Scientist: The starting design is a 78-residue minibinder against RlmH, the 23S rRNA (pseudouridine(1915)-N(3))-methyltransferase from Proteiniclasticum.

The target sequence is: MLSIMIVTPKTALPSYYESASKEYIKRLKRYCTLSLQSYDDSISLENLLSGYYTIQVSTKGLPKDSVEFSQHLQELSLGGSSKIALLLDVPFDSDDSLSLSSLSLSPELSFVCMLEQLYRAFRIWNHEPYHK

The binder starts as: MSKREELLKELERLAERVAENSDEESAKILKSLVNGFKDFIKSSDDEEEIIRPIRELIIFLRLYLGLIRDEEDEDDDQ

Here is the predicted structure of the unmutated complex.
């Protein structure tokens, strides 16, 4: 089972995102071991990310649609990467890059979007319904 | 009609499209997201505090619909 860490800047999640975020997190537990980390000056990113394959997620990253993202996760898993870190605009020299959208979103919305895209990628990977 | 009312109507319209075009489990999550925003809008008395978050949610829902469907015509018909 993949271990996935989502690393975000330290910000408060607005109340209007809480319910949806909780639901995505709950459902993701069926597919992966999910860890959520807020980055700040008190945390050593090198220690935190040690042993992880790191992917910087930003508008400047490599564009992928949901099928391509799902395939990428599958390829990493088959290649022996069991620990993947998704970095949402975190200042770290990552192994890889990804763009899910060309639009610049707030950190809080980017987090919800990342959760949704990750959930979608696992549904695709498992050949489960996600769209009509 | 106020800008607040216009954005709420657009949000409701997009939420209905999401429910029609998503599987039951995904629609449930997105409905809870929309309801969270409706509660936020109702509890806020500062229009400037709500416009940006509503616009961002509308952007998210449009992106979500684009990822489900890519049928949006840009007048390519001959």
């Amino acid at each position: 089972m993949l271990s996935i860490m989502i690393v975000t800047p330290k910000t408060a999640l607005p109340s209007y995102y809480e319910s949806a975020s909780k639901e995505y997190i709950k459902r993701l537990k069926r597919y992966c071991t999910l860890s959520l980390q807020s980055y700040d000056d008190s945390i050593s990113l090198e220690n935190l990310l040690s042993g992880y394959y790191t992917i910087q997620v930003s508008t400047k990253g490599l564009p992928k649609d949901s099928v391509e993202f799902s395939q990428h996760l599958q390829e990493l898993s088959l290649g022996g990467s069991s620990k993947i870190a998704l970095l949402l605009d975190v200042p770290f020299d990552s192994d890889d890059s990804l763009s899910l959208s060309s639009l610049s979103l707030s950190p809080e919305l980017s987090f919800v979007c990342m959760l949704e895209q990750l959930y979608r990628a696992f549904r695709i990977w498992n050949h489960e319904p996600y769209h009509k | 009609m106020s800008k607040r009312e216009e954005l709420l109507k657009e949000l409701e319209r997009l939420a209905e499209r999401v429910a029609e075009n998503s599987d039951e489990e995904s629609a449930k999550i997105l409905k809870s997201l929309v309801n969270g925003f409706k509660d936020f809008i109702k509890s806020s008395d500062d229009e400037e505090e709500i416009i940006r978050p509503i616009r961002e949610l509308i952007i998210f829902l449009r992106l979500y619909l684009g990822l489900i469907r890519d049928e949006e015509d840009e007048d390519d018909d001959q």

How does it sit?

Colleague: Mainly on its second and third helices. In the second, binder I29, L33, F37 and F40 lie along the target helix spanning Y16 to R27. In the third, binder F60 rests against target L109, C113 and E116, and binder Y64 against target E116 and Y130. From a loop, binder D23 forms a salt bridge with target R123. All structures and changes in binding here are computed predictions, not laboratory measurements.

Scientist: The first step is I59L, at a third-helix residue that only grazes target L103 and L105. What happens?

Colleague: It is predicted to be harmless. The leucine settles against target L103, apparently one aliphatic side chain serving as well as another. Only gains are carried forward, so the starting design remains the parent sequence.

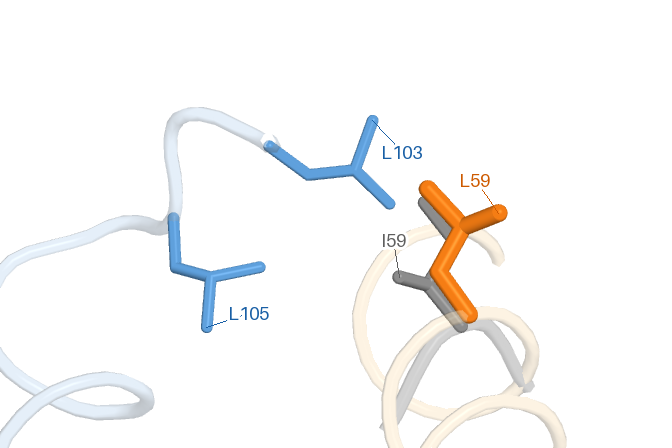
I59L beside target L103 and L105, with the old side chain gray, the new one orange and target residues blue. Dashes in these pictures mark polar contacts in a single prediction; some don't hold up in repeat predictions, and the text doesn't count them.

Scientist: What about E25D+L67I? Binder E25 holds target R27 through a salt bridge and a backbone hydrogen bond, while L67 has no lasting contact.

Colleague: The modelled interface is about as good as before. Aspartate keeps both links to R27, so a shorter acid seems sufficient, and I67 finds no partner either.

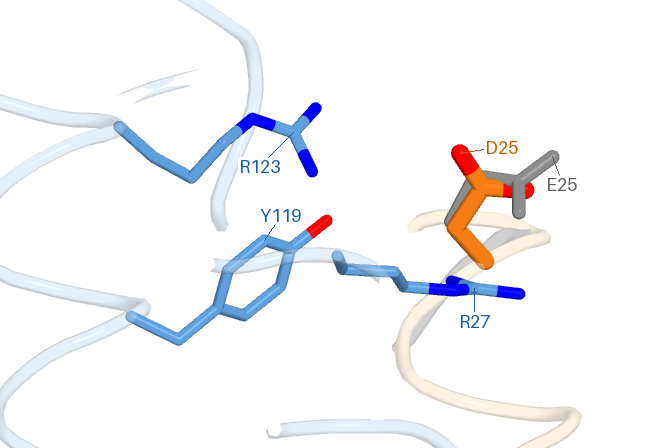
E25D with target R27, Y119 and R123.

Scientist: D75E lies in the binder's tail, where the aspartate has no regular partner on the target.

Colleague: There is no predicted gain or loss. The glutamate is equally unattached, which probably explains why its extra length matters little.

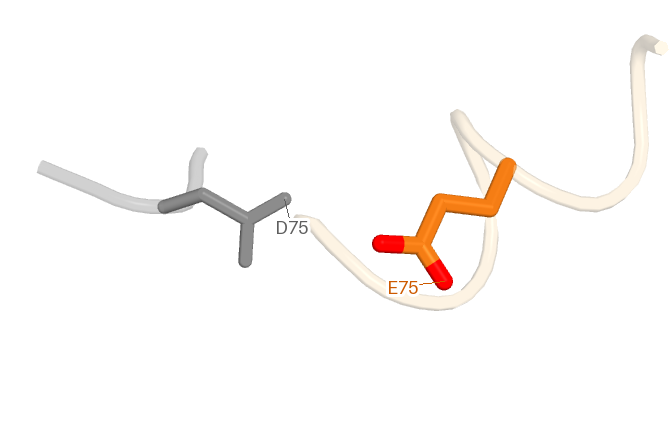
D75E, with the old binder laid onto the new pose and no target residue near enough to draw.

Scientist: And E56D? This third-helix glutamate hydrogen-bonds to target S106 and leans on L109.

Colleague: Shortening it is predicted to be harmless. D56 still meets target L109 but drops the bond to S106, suggesting that this bond is dispensable.

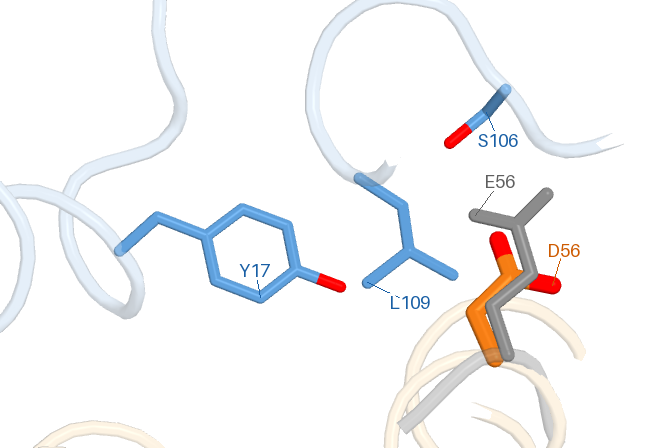
E56D with target Y17, S106 and L109.

Scientist: E56Y puts an aromatic ring in that same spot by target S106 and L109. How does it fare?

Colleague: The modelled interface deteriorates. The binder has no reliable placement, so new contacts can't be read. Tyrosine may be too bulky for the site.

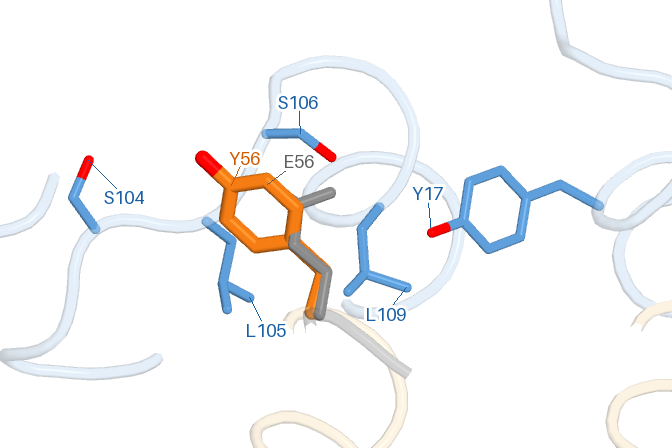
E56Y with target Y17, S104, L105, S106 and L109.

Scientist: F37L replaces the second-helix ring that lies against target Y16 and Y17.

Colleague: The prediction hardly moves. L37 retains contact with target Y16, and binder L33 picks up target V112. A smaller hydrophobic residue seems adequate here.

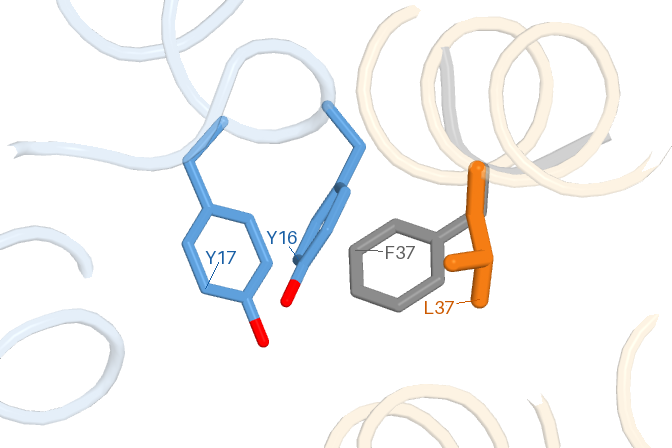
F37L with target Y16 and Y17.

Scientist: What does L67G do, removing a third-helix side chain with no consistent target contact?

Colleague: It comes out neutral in the model. The backbone of G67 hydrogen-bonds to target R120, but with no evident net benefit. The leucine was probably contributing little.

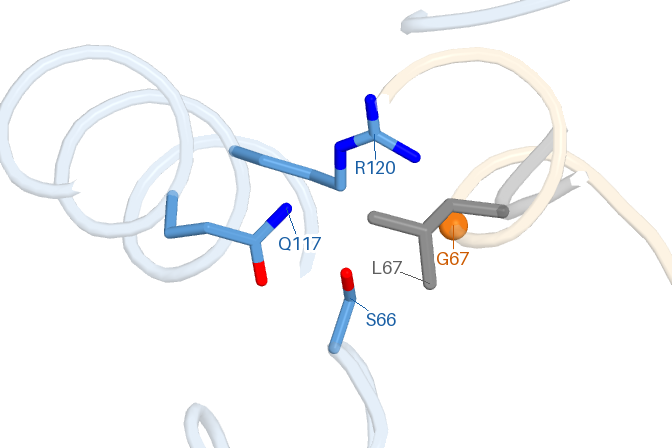
L67G with target S66, Q117 and R120.

Scientist: Take I59M+F60I. Binder I59 skims target L103 and L105, and F60 sits against target L109, C113 and E116.

Colleague: That brings a large predicted loss, with no dependable pose. A short, branched isoleucine may fail to fill the space the ring occupies, but neither change is tested alone, so the methionine could share the blame.

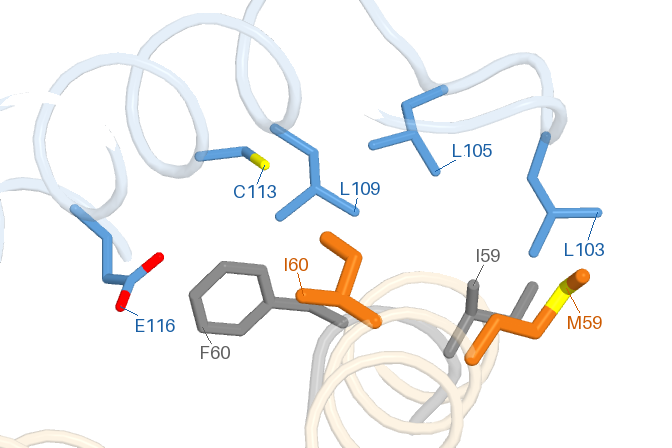
I59M+F60I laid onto the earlier design's pose, with target L103, L105, L109, C113 and E116.

Scientist: F37K returns to the ring beside target Y16 and Y17. What is the result?

Colleague: It is predicted to be very harmful, and the binder's position becomes uncertain. Since leucine is tolerated, the likely problem is placing a charge in a hydrophobic patch, more than losing the ring.

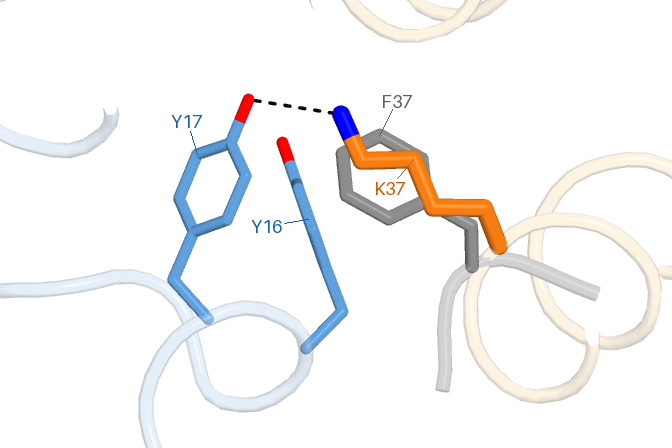
F37K with target Y16 and Y17.

Scientist: E56Q takes the charge off the glutamate that meets target S106 and L109.

Colleague: The modelled interface holds level. Q56 hydrogen-bonds to the backbone of target S104 and S106 and touches L105, while binder D23 loses its salt bridge. With aspartate and glutamine accepted but tyrosine not, size seems to matter more than negative charge. The parent sequence is still the starting design.

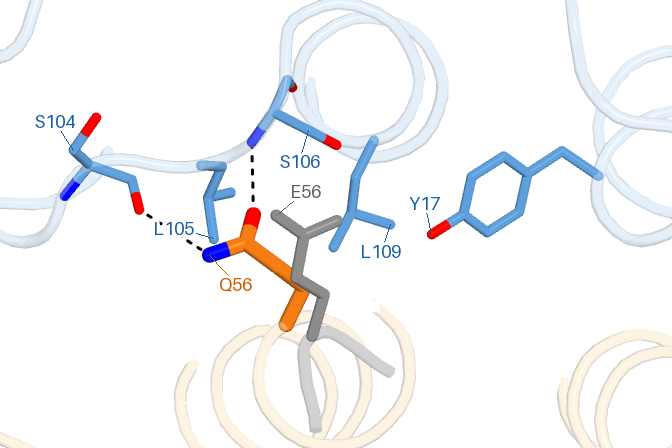
E56Q with target Y17, S104, L105, S106 and L109.

Scientist: How about P53A? That proline is in the third helix, against target Y16.

Colleague: The modelled interface improves greatly, and this becomes the parent sequence. A53 still touches target Y16, binder I59 now meets target L109, and binder L63 shifts from target L103 to S101. Proline lacks a backbone amide hydrogen and restricts helix geometry, so alanine may let the helix form and seat itself better.

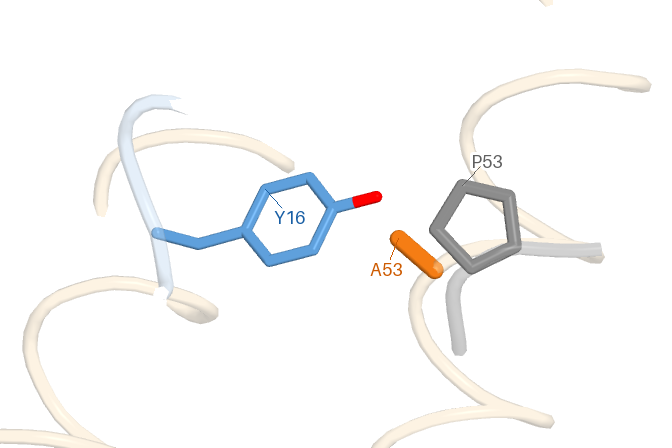
P53A with target Y16.

Scientist: Y64F removes a hydroxyl. In the new parent sequence, Y64 contacts target E116, Y130 and H131, and its backbone hydrogen-bonds to target R120.

Colleague: This is predicted to be harmful. F64 keeps only target E116, and binder D23 slips off target P129. The hydroxyl may help position the ring among the polar groups near the target's C-terminus.

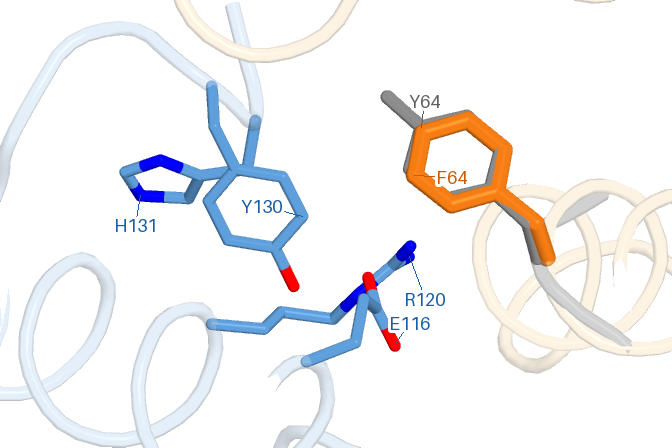
Y64F with target E116, R120, Y130 and H131.

Scientist: And S32L+L67G? Binder S32, in the second helix, just brushes target S19 and A20, and L67 has no stable partner.

Colleague: The pair gives a predicted gain, and both changes enter the parent sequence. L32 lies against target S19 and E23, binder I29 adds target Y119, and G67 makes no persistent contact. L67G alone is neutral on the starting design, which points to leucine as the likelier cause, perhaps because it covers more of the target helix and favors a helical backbone.

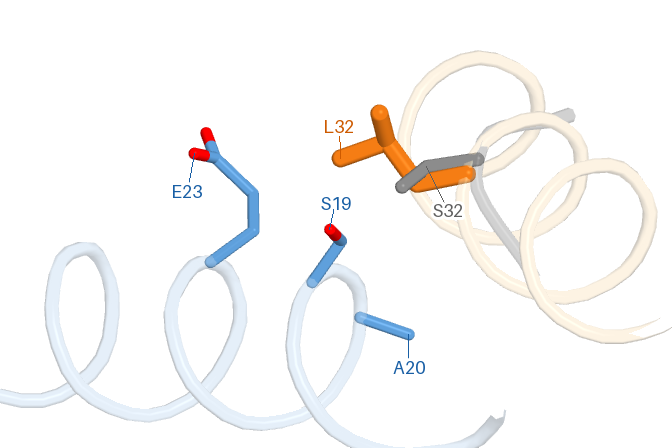
S32L with target S19, A20 and E23.

Scientist: G36S+F37L comes a turn further along. Binder G36 scarcely reaches target Y16, while F37 contacts both Y16 and Y17.

Colleague: Together they are predicted to be helpful, and both are carried forward. S36 now presses on target Y16, while L37 only grazes it. F37L alone is neutral on the starting design, so the serine may supply the benefit by filling space beside the ring, though the two could act jointly.

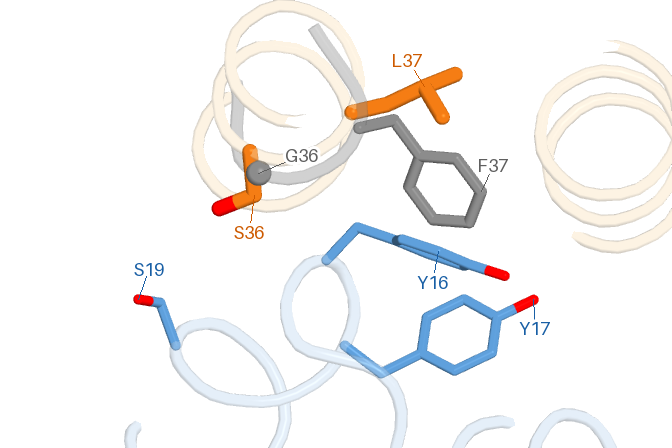
G36S+F37L with target Y16, Y17 and S19.

Scientist: What of L63M, where the third-helix leucine rests on target loop residues S101 and L105?

Colleague: No real difference is predicted. Methionine keeps those partners and extends to target L100 and C113. The cost of ordering a flexible side chain may offset its wider reach.

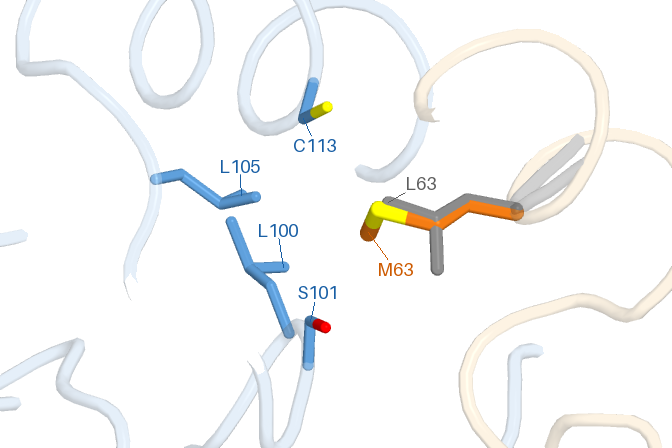
L63M with target L100, S101, L105 and C113.

Scientist: E72K+E74F replaces two tail glutamates, neither with a settled contact on the target.

Colleague: The modelled interface neither improves nor deteriorates. K72 meets target H131 and F74 meets target V67, but binder D70 comes close to the like-charged target D65. That repulsion, or the cost of pinning down a loose tail, might cancel any benefit.

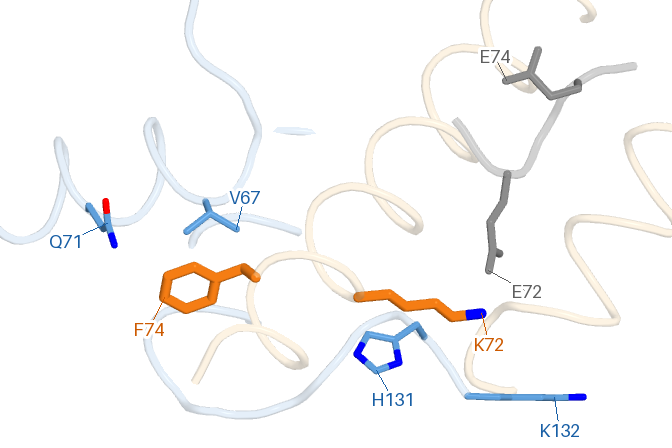
E72K+E74F with target V67, Q71, H131 and K132, the old binder laid onto the new pose.

Scientist: Consider L63M+I68V. Binder L63 touches target S101 and L105, and I68 touches target H131.

Colleague: The combination is predicted to be harmless. M63 adds target C113, while the shorter V68 lets go of H131, which suggests that this contact is not essential.

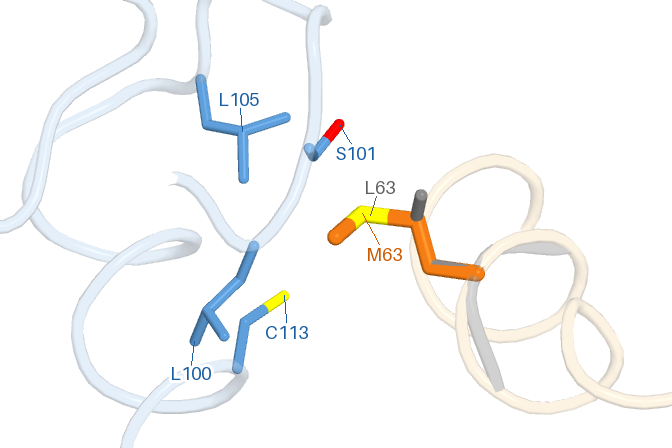
L63M, from L63M+I68V, with target L100, S101, L105 and C113.

Scientist: How does E56R+L57V go? Binder E56 now hydrogen-bonds to target Y17 and S106 and contacts L109, while L57 has no sustained contact.

Colleague: It is a predicted loss. R56 leaves those partners to lie against and hydrogen-bond with target Y16, and V57 lightly brushes target Y16 and Y17. A poor fit for long arginine would agree with the tyrosine result, but the positive charge or valine's weaker helix preference could also contribute.

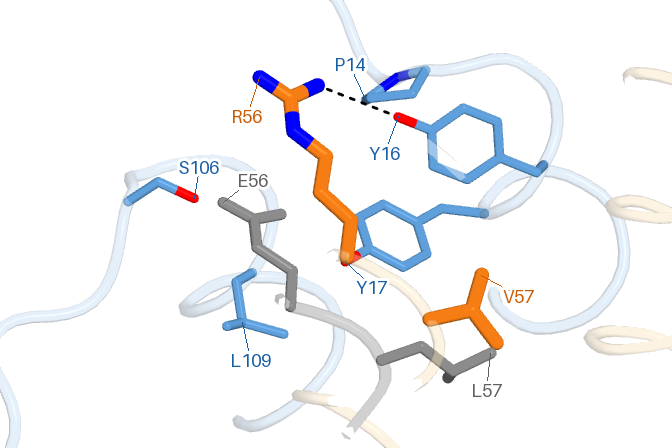
E56R+L57V with target P14, Y16, Y17, S106 and L109.

Scientist: And L63M+E72K, changing the leucine on target S101 and L105 along with an unattached tail glutamate?

Colleague: The prediction stays about level with the parent sequence. M63 touches target L100, S101 and C113, while K72 rests on target H131 and hydrogen-bonds to the backbone of K132. The contacts don't explain why no gain follows.

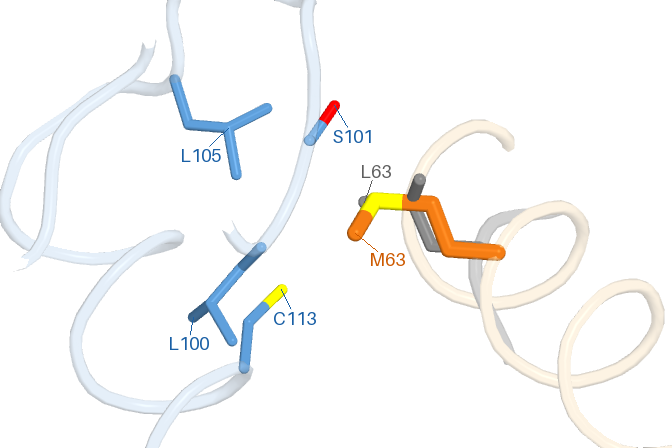
L63M, from L63M+E72K, with target L100, S101, L105 and C113.

Scientist: Which design comes out best overall?

Colleague: The one carrying S32L+G36S+F37L+P53A+L67G, a large predicted gain over the start, with a confidently modelled interface.

Its sequence is: MSKREELLKELERLAERVAENSDEESAKILKLLVNSLKDFIKSSDDEEEIIRAIRELIIFLRLYLGGIRDEEDEDDDQ

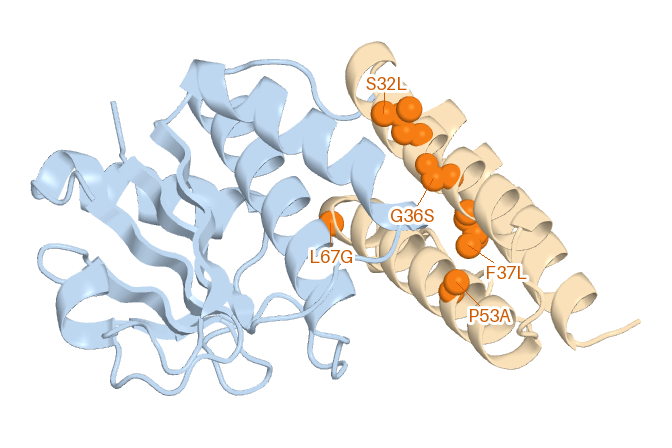
The whole final complex, with the target pale blue, the binder pale orange and side chains that differ from the start as orange spheres.

Scientist: So what does this target want from a binder?

Colleague: The predictions favor two well-formed helices with largely hydrophobic faces. On the binder's second helix, I29, L32, L33 and F40 cover the target helix from Y16 to R27, with a small serine at 36 against target Y16 and a nonpolar residue at 37. Acidic residues at binder 23 and 25 pair with target R123 and R27.

On the third helix, they favor alanine over proline at 53, a modestly sized acid or amide at 56, and tyrosine with its hydroxyl at 64. Binder F60, over target L109, V112, C113 and E116, looks worth keeping, although it is only replaced alongside I59.

They argue against lysine at binder 37, tyrosine at 56 and possibly arginine there too. Extra contacts from methionine at 63 or from the tail bring no predicted gain, so touching more of this target is not enough by itself.